User: Which surface does the binder cover? The target is a halobacterial output domain-containing protein from Natrialbaceae, possibly just one domain of it.

Target sequence: MPMETYRLEIRETEEPGIDADVYDSDDTVAESTYVSYDDYDLEPPSSNSSDGQQSYAEEVTADVTTIDLQYERDDAGFVFRLLGDRDELASVRIDAEE

Starting minibinder: NALRRPRPVSYERMVRFVRRKAPRFGASPEQADELIRLIEANPGRYSYSYSELHKLIRRFVREIRRAA

Here is the predicted structure of the unmutated complex.
């Protein structure tokens, strides 16, 4: 395959939580995951009264065979990493208060 | 530790969540509805959080795709 553009989209949801999706160049979902604020005892962004209020996107073009999406929690929130052939292609941080 | 989970997801919220997330793993709407019915059929395991539902959805859709 030639170079392909992937798009990592992160958005907060009403459950509450975070959707993380990776789209390929055909707008097909290549990977998806979900983070629940309730599972981490995090406060929902209640002062954020808008639907889909926190939303982020990153695009990267790469010649890779395998796509993966991982996340990790730290003291400041979550980091979502788009991996291609085990290399980090992009990352997005979402701040979340304890 | 009481093993108390953060509030179990209500039926209506579970249905909405499954219908929203299952296509992200490649499920058809019919497969999503089948998953909802399977979840309903497990009365001893009603206390699903959203994270548990997400893992359940991912597992079931992967199993359906592997069997197909």
């Amino acid at each position: 395959m030639p170079m392909e553009t992937y798009r990592l989209e992160i958005r907060e949801t009403e459950e509450p939580g975070i959707d993380a999706d990776v789209y390929d160049s055909d707008d097909t979902v290549a990977e998806s995951t979900y983070v629940s604020y309730d599972d981490y005892d995090l406060e929902p962004p209640s002062s954020n009264s808008s639907d889909g209020q926190q939303s982020y996107a990153e695009e990267v073009t790469a010649d890779v065979t395998t796509i993966d999406l991982q996340y990790e929690r730290d003291d400041a929130g979550f980091v979502f990493r788009l991996l291609g052939d085990r290399d980090e292609l992009a990352s997005v941080r979402i701040d979340a208060e304890e | 530790n009481a093993l108390r989970r953060p509030r179990p997801v209500s039926y209506e919220r579970m249905v909405r969540f499954v219908r929203r997330k299952a296509p992200r793993f490649g499920a058809s709407p019919e497969q999503a509805d089948e998953l909802i019915r399977l979840i309903e059929a497990n009365p001893g395991r009603y206390s699903y959080s959203y994270s548990e539902l997400h893992k359940l959805i991912r597992r079931f859709v992967r199993e359906i795709r592997r069997a197909a």

Advisor: It covers an acidic face made mostly of strands, including target Asp19, Asp21 and Ser32 to Tyr34, with Glu15 in a neighbouring loop. The binder meets it mainly through helices 1 and 3. All structures and outcomes here are computed from structure predictions, not measured.

User: What does p.Arg58Val do in the binder's helix 3?

Advisor: It is predicted to stabilize the complex, and this design becomes the running best. Arg58 only grazes target Glu31 and Ser32, and valine just brushes Ser32, so little is given up. Binder His54 gains a hydrogen bond to the backbone of target Thr33, perhaps because the helix settles differently.

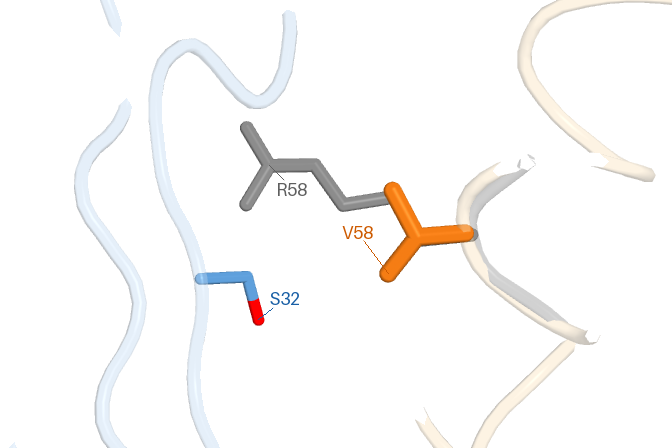
The p.Arg58Val site by target Ser32, with the old binder overlaid on the new pose; old side chains are gray, new ones orange and target residues blue. In every panel, a dashed line is a polar contact in that particular model; a bond that most other predictions lack is treated as absent in the text.

User: And p.Arg24Glu, in helix 1?

Advisor: Predicted binding is about the same, so the running best stays. Arginine forms salt bridges with target Glu9, Asp19 and Asp21 but sits near the positive Arg11. Glutamate reverses this, pairing with Arg11 while facing both aspartates. The mixed charges may explain why either residue fits.

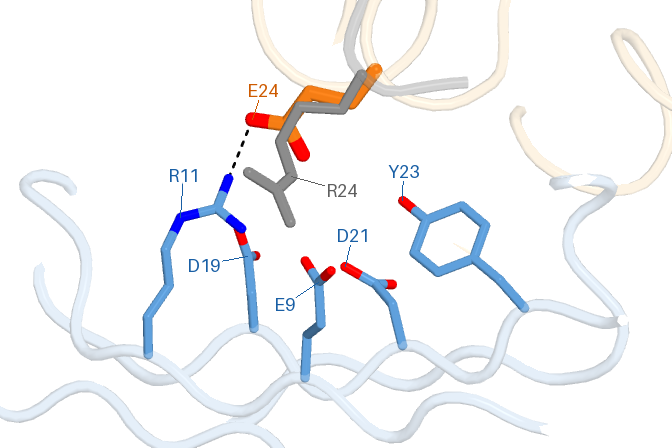
The p.Arg24Glu mutation with target Glu9, Arg11, Asp19 and Asp21.

User: What about p.Phe17Leu together with p.Phe25Gln?

Advisor: The modelled interface deteriorates sharply, and the pair is dropped. In the running best, these helix 1 rings both lie against the target, Phe17 on Glu15 and Tyr34, and Phe25 on Asp21 and Val29. The mutant has no reliable placement. Lost nonpolar packing is plausible, but neither mutation can be singled out.

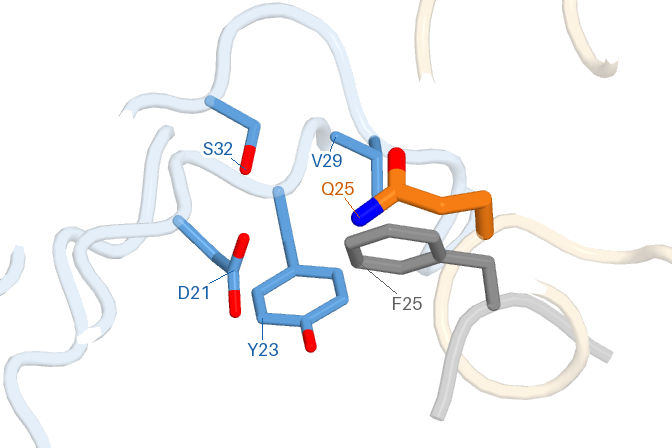
The p.Phe25Gln mutation with target Asp21, Tyr23, Val29 and Ser32.

User: How does p.Arg4Ala with p.Arg13Tyr fare?

Advisor: This design is predicted to bind more weakly and is set aside. Binder Arg4, in a loop, skims target Asp39, while Arg13 in helix 1 skims Glu15 and Asp38. Neither replacement keeps a steady contact. Removing two positive charges may reduce longer-range attraction to the acidic surface.

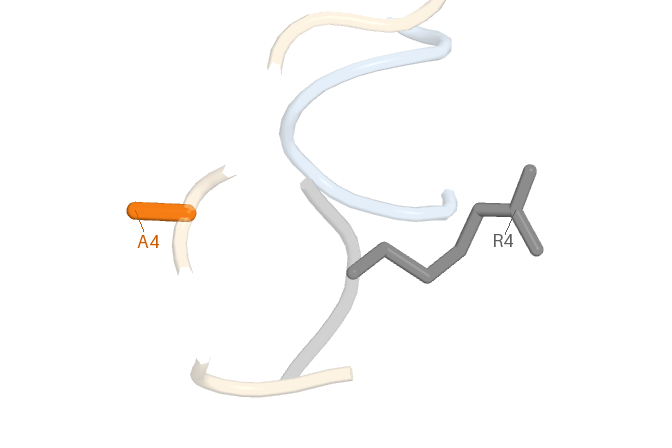
The p.Arg4Ala site, with the old binder overlaid on the new pose and no target residue near enough to draw.

User: Suppose we combine p.Arg20Tyr and p.Phe25Asp?

Advisor: That is expected to hurt badly, so neither is kept. Binder Arg20, in helix 1, normally rests on target Thr13 and forms salt bridges with Glu15 and Asp19. Tyrosine lacks that charge, and aspartate at 25 would put an acid near target Asp21. Either could contribute, but the mutant's pose is too uncertain to tell.

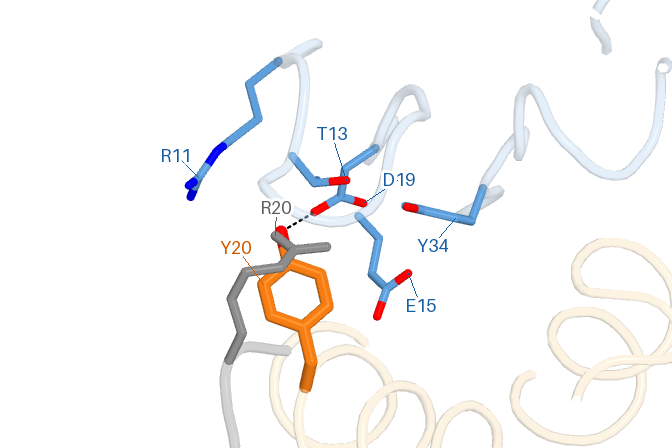
The p.Arg20Tyr mutation with target Thr13, Glu15 and Asp19.

User: What happens with p.Lys21Ala plus p.Phe25Ile?

Advisor: The modelled interface is about as good as before, and the running best stands. Alanine gives up Lys21's salt bridges from helix 1 to target Asp19 and Asp21, and isoleucine only lightly touches Val29 and Ser32. Binder Arg62 gains a salt bridge with target Glu31, which may offset the losses.

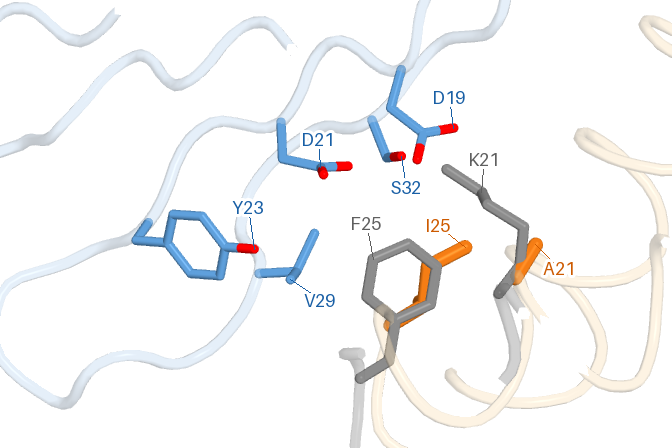
The p.Lys21Ala and p.Phe25Ile mutations with target Asp19, Asp21, Val29 and Ser32.

User: And p.Lys21His with p.Phe25Tyr, at the same positions?

Advisor: These are predicted to destabilize the complex greatly and are discarded. No dependable pose emerges. Histidine is bulky and mostly neutral, while tyrosine adds a hydroxyl to the ring lying on target Asp21 and Val29. Since the previous design tolerates losing Lys21's charge, shape may matter, though the cause is unresolved.

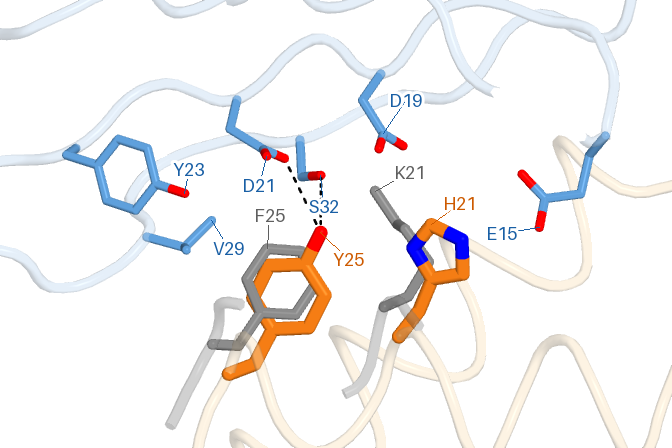
The p.Lys21His and p.Phe25Tyr mutations with target Asp19, Asp21, Tyr23 and Val29.

User: What does p.Phe25Leu do alone?

Advisor: The modelled interface improves, making this the running best. Leucine keeps the packing against target Val29 but no longer presses on Asp21. A smaller hydrophobic side chain may suit the valine while leaving the charged aspartate more room. The gain comes despite binder His54 losing its hydrogen bond to target Thr33.

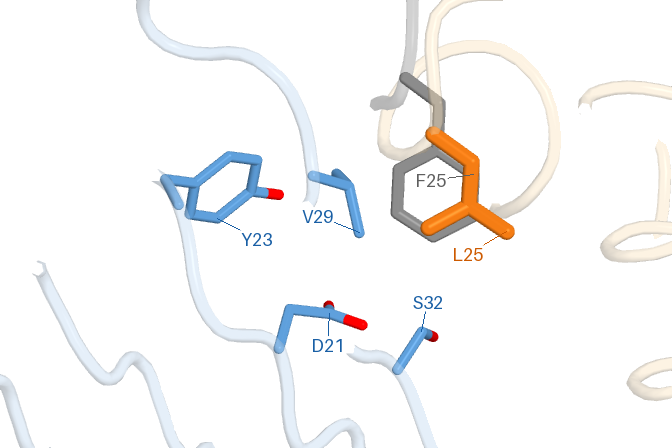
The p.Phe25Leu mutation with target Asp21, Tyr23, Val29 and Ser32.

User: How about p.Lys21Gln?

Advisor: It is expected to hurt, so lysine stays. Salt bridges to target Asp19 and Asp21 give way to a hydrogen bond with Asp19, and binder Arg24 loses its links to target Glu9 and Tyr23. Charge probably helps here, although the earlier alanine design, with isoleucine at 25, suggests its loss can be absorbed.

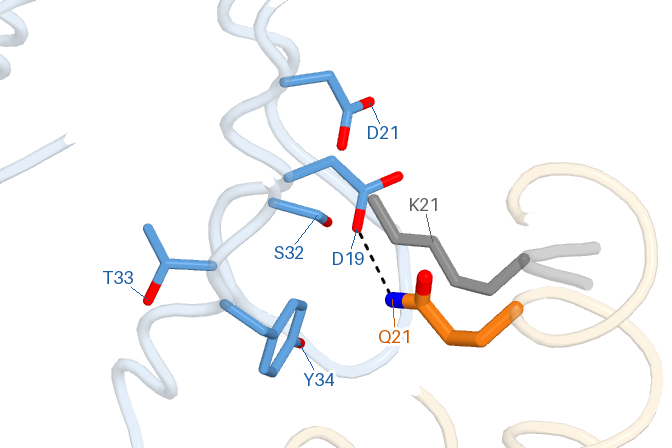
The p.Lys21Gln mutation with target Asp19, Asp21 and Ser32.

User: What is the outcome of p.Arg4Lys with p.Arg20Leu?

Advisor: Predicted binding is far weaker, and both are rejected. Arg4's faint contact with target Asp41 disappears. Leucine at 20 only grazes Glu15, losing the salt bridges and the Thr13 packing, and binder Arg24 lets go of target Glu9 and Asp21. The contacts point toward position 20, but this pair does not isolate it.

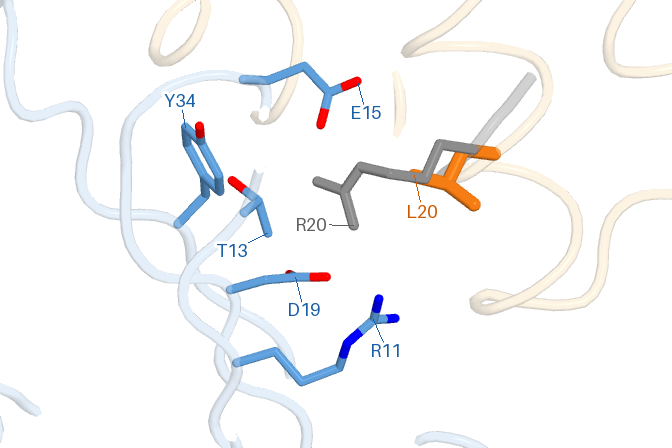
The p.Arg20Leu mutation with target Thr13, Glu15 and Asp19.

User: And p.Phe17Asn?

Advisor: The modelled interface deteriorates severely, so phenylalanine remains. Asparagine hydrogen-bonds to target Glu15 but loses the packing on Glu15 and Tyr34, and binder Arg20 leaves target Thr13. One polar contact apparently cannot replace a broad aromatic face.

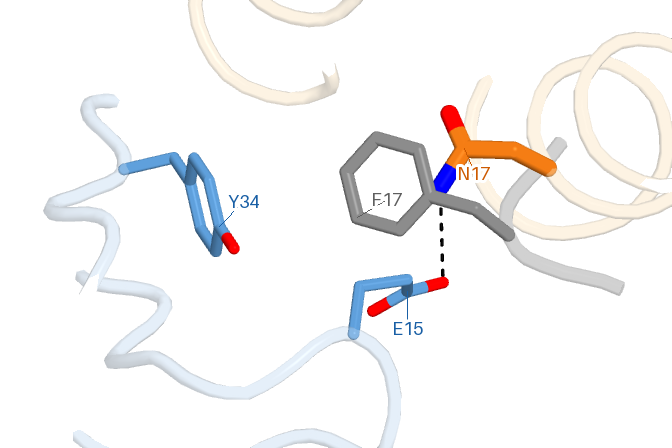
The p.Phe17Asn mutation with target Glu15 and Tyr34.

User: What do p.Ala2Pro and p.His54Asn do together?

Advisor: The design is predicted to bind more tightly and takes over as the running best. Position 2, in a loop, has no steady target contact either way. In helix 3, the smaller Asn54 retains histidine's hydrogen bond to target Ser32 and its packing on Thr33 and Tyr34. Binder Arg7 gains a hydrogen bond to target Asp38's backbone, and Leu25 and Tyr50 gain packing, while Ser51 loses its bond to target Asp39. Proline might stiffen the loop, or asparagine might fit better; their contributions cannot be separated.

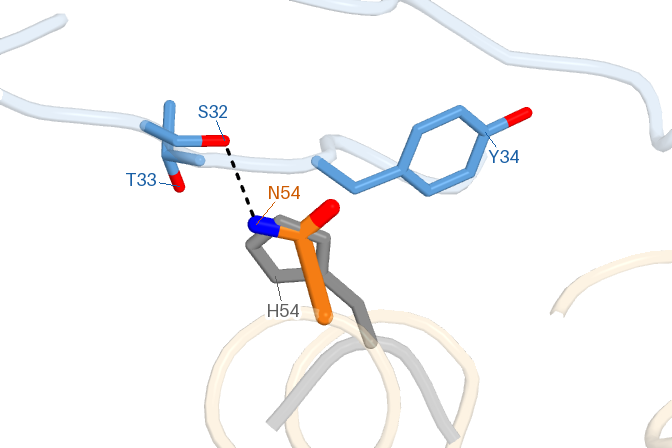
The p.His54Asn mutation with target Ser32, Thr33 and Tyr34.

User: What about p.Phe17Ala?

Advisor: It is predicted to destabilize the complex severely and is not kept. Alanine makes no steady contact where the ring covered target Glu15 and Tyr34. The binder shifts, and its Arg20 moves from target Thr13 onto Tyr34. Together with the asparagine result, this suggests that the ring anchors helix 1.

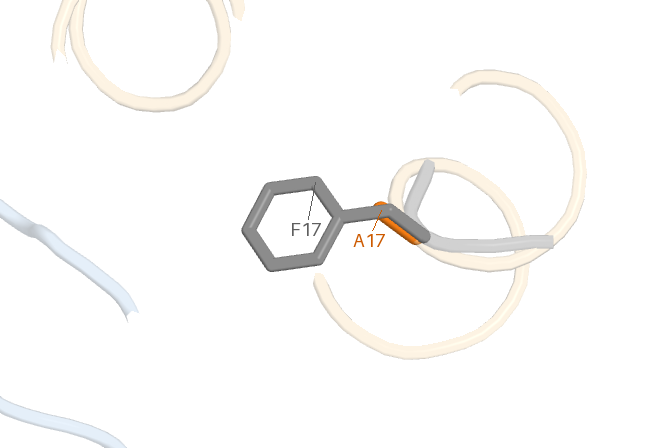
The p.Phe17Ala site, with the old binder overlaid on the new pose and no target residue near enough to draw.

User: How does p.Arg20Lys compare?

Advisor: Much weaker binding is predicted, so arginine is retained. Lysine pairs with target Glu14 and Glu15, abandoning Asp19 and Thr13, and binder Arg24 loses two salt bridges. Charge alone seems insufficient: arginine's longer reach and flat guanidinium group probably let it span Glu15 and Asp19.

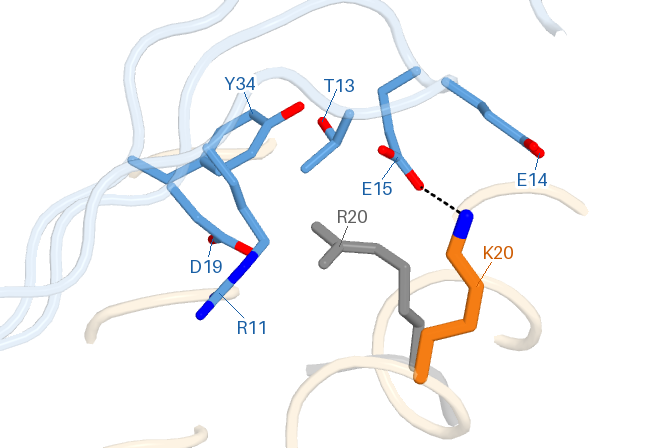
The p.Arg20Lys mutation with target Thr13, Glu14, Glu15 and Asp19.

User: And p.Pro6Gln with p.Leu25Phe?

Advisor: The pair is expected neither to help nor to hurt, leaving the running best unchanged. Loop position 6 skims target Asp39 either way. Phenylalanine packs on Asp21, Tyr23 and Val29, where leucine meets Val29 and Ser32. New contacts from binder Arg5 to target Asp39 and Asp41 could mask a cost of restoring the ring.

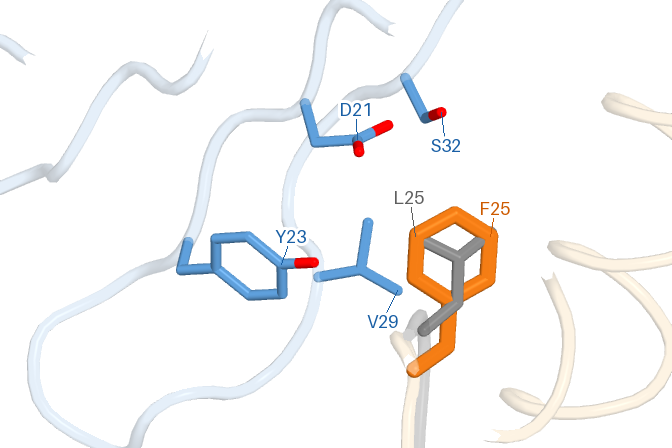
The p.Leu25Phe mutation with target Asp21, Tyr23, Val29 and Ser32.

User: What does p.Tyr48Leu do?

Advisor: The modelled interface holds level, and the mutation is not carried forward. Neither side chain at this loop position steadily touches the target. Binder Asn1 picks up contacts with target Tyr40, Asp41 and Leu42, without an evident benefit.

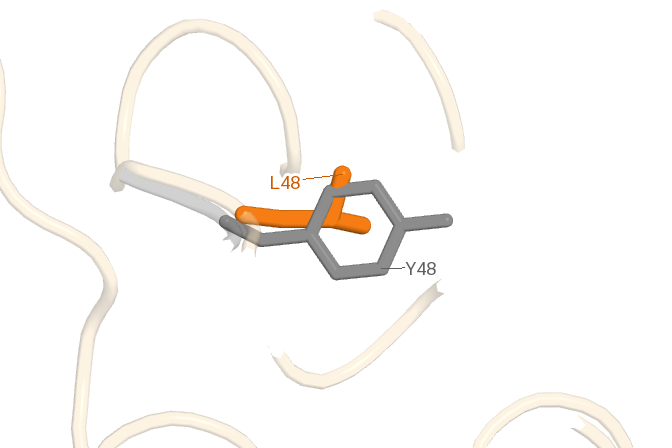
The p.Tyr48Leu site, with no target residue near enough to draw.

User: Which design is best overall, and what does this target want?

Advisor: The best carries p.Ala2Pro, p.Phe25Leu, p.His54Asn and p.Arg58Val. It is predicted to bind far more tightly than the start, with a confidently modelled interface.

Final sequence: NPLRRPRPVSYERMVRFVRRKAPRLGASPEQADELIRLIEANPGRYSYSYSELNKLIVRFVREIRRAA

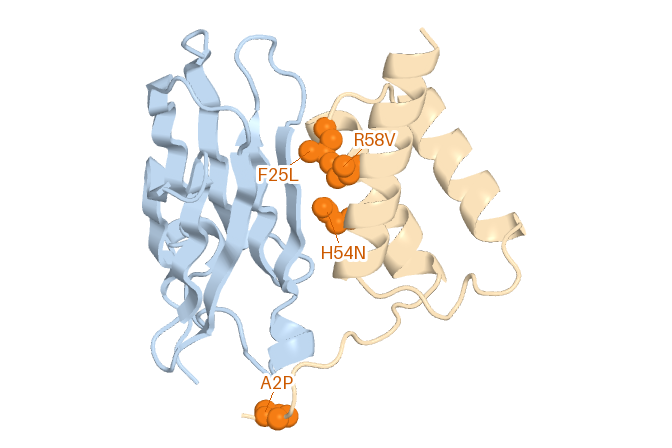
The final complex, with the target pale blue, the binder pale orange and side chains that differ from the start as orange spheres.

The predictions favor a binder with an aromatic ring at 17 against target Glu15 and Tyr34, and arginine specifically at 20, spanning Glu15 and Asp19. They prefer lysine to glutamine at 21, beside the target's aspartates, and a moderately sized hydrophobic residue such as leucine at 25, on target Val29. Position 24 accepts either charge.

In helix 3, valine is favored over arginine at 58. Tyr50 and Asn54 both lie against target Tyr34, though the former is never varied and the latter is only introduced alongside Pro2.

The predictions argue against small or polar residues at 17, against replacing Arg20 even with lysine, and against removing the binder's Arg4 and Arg13 together.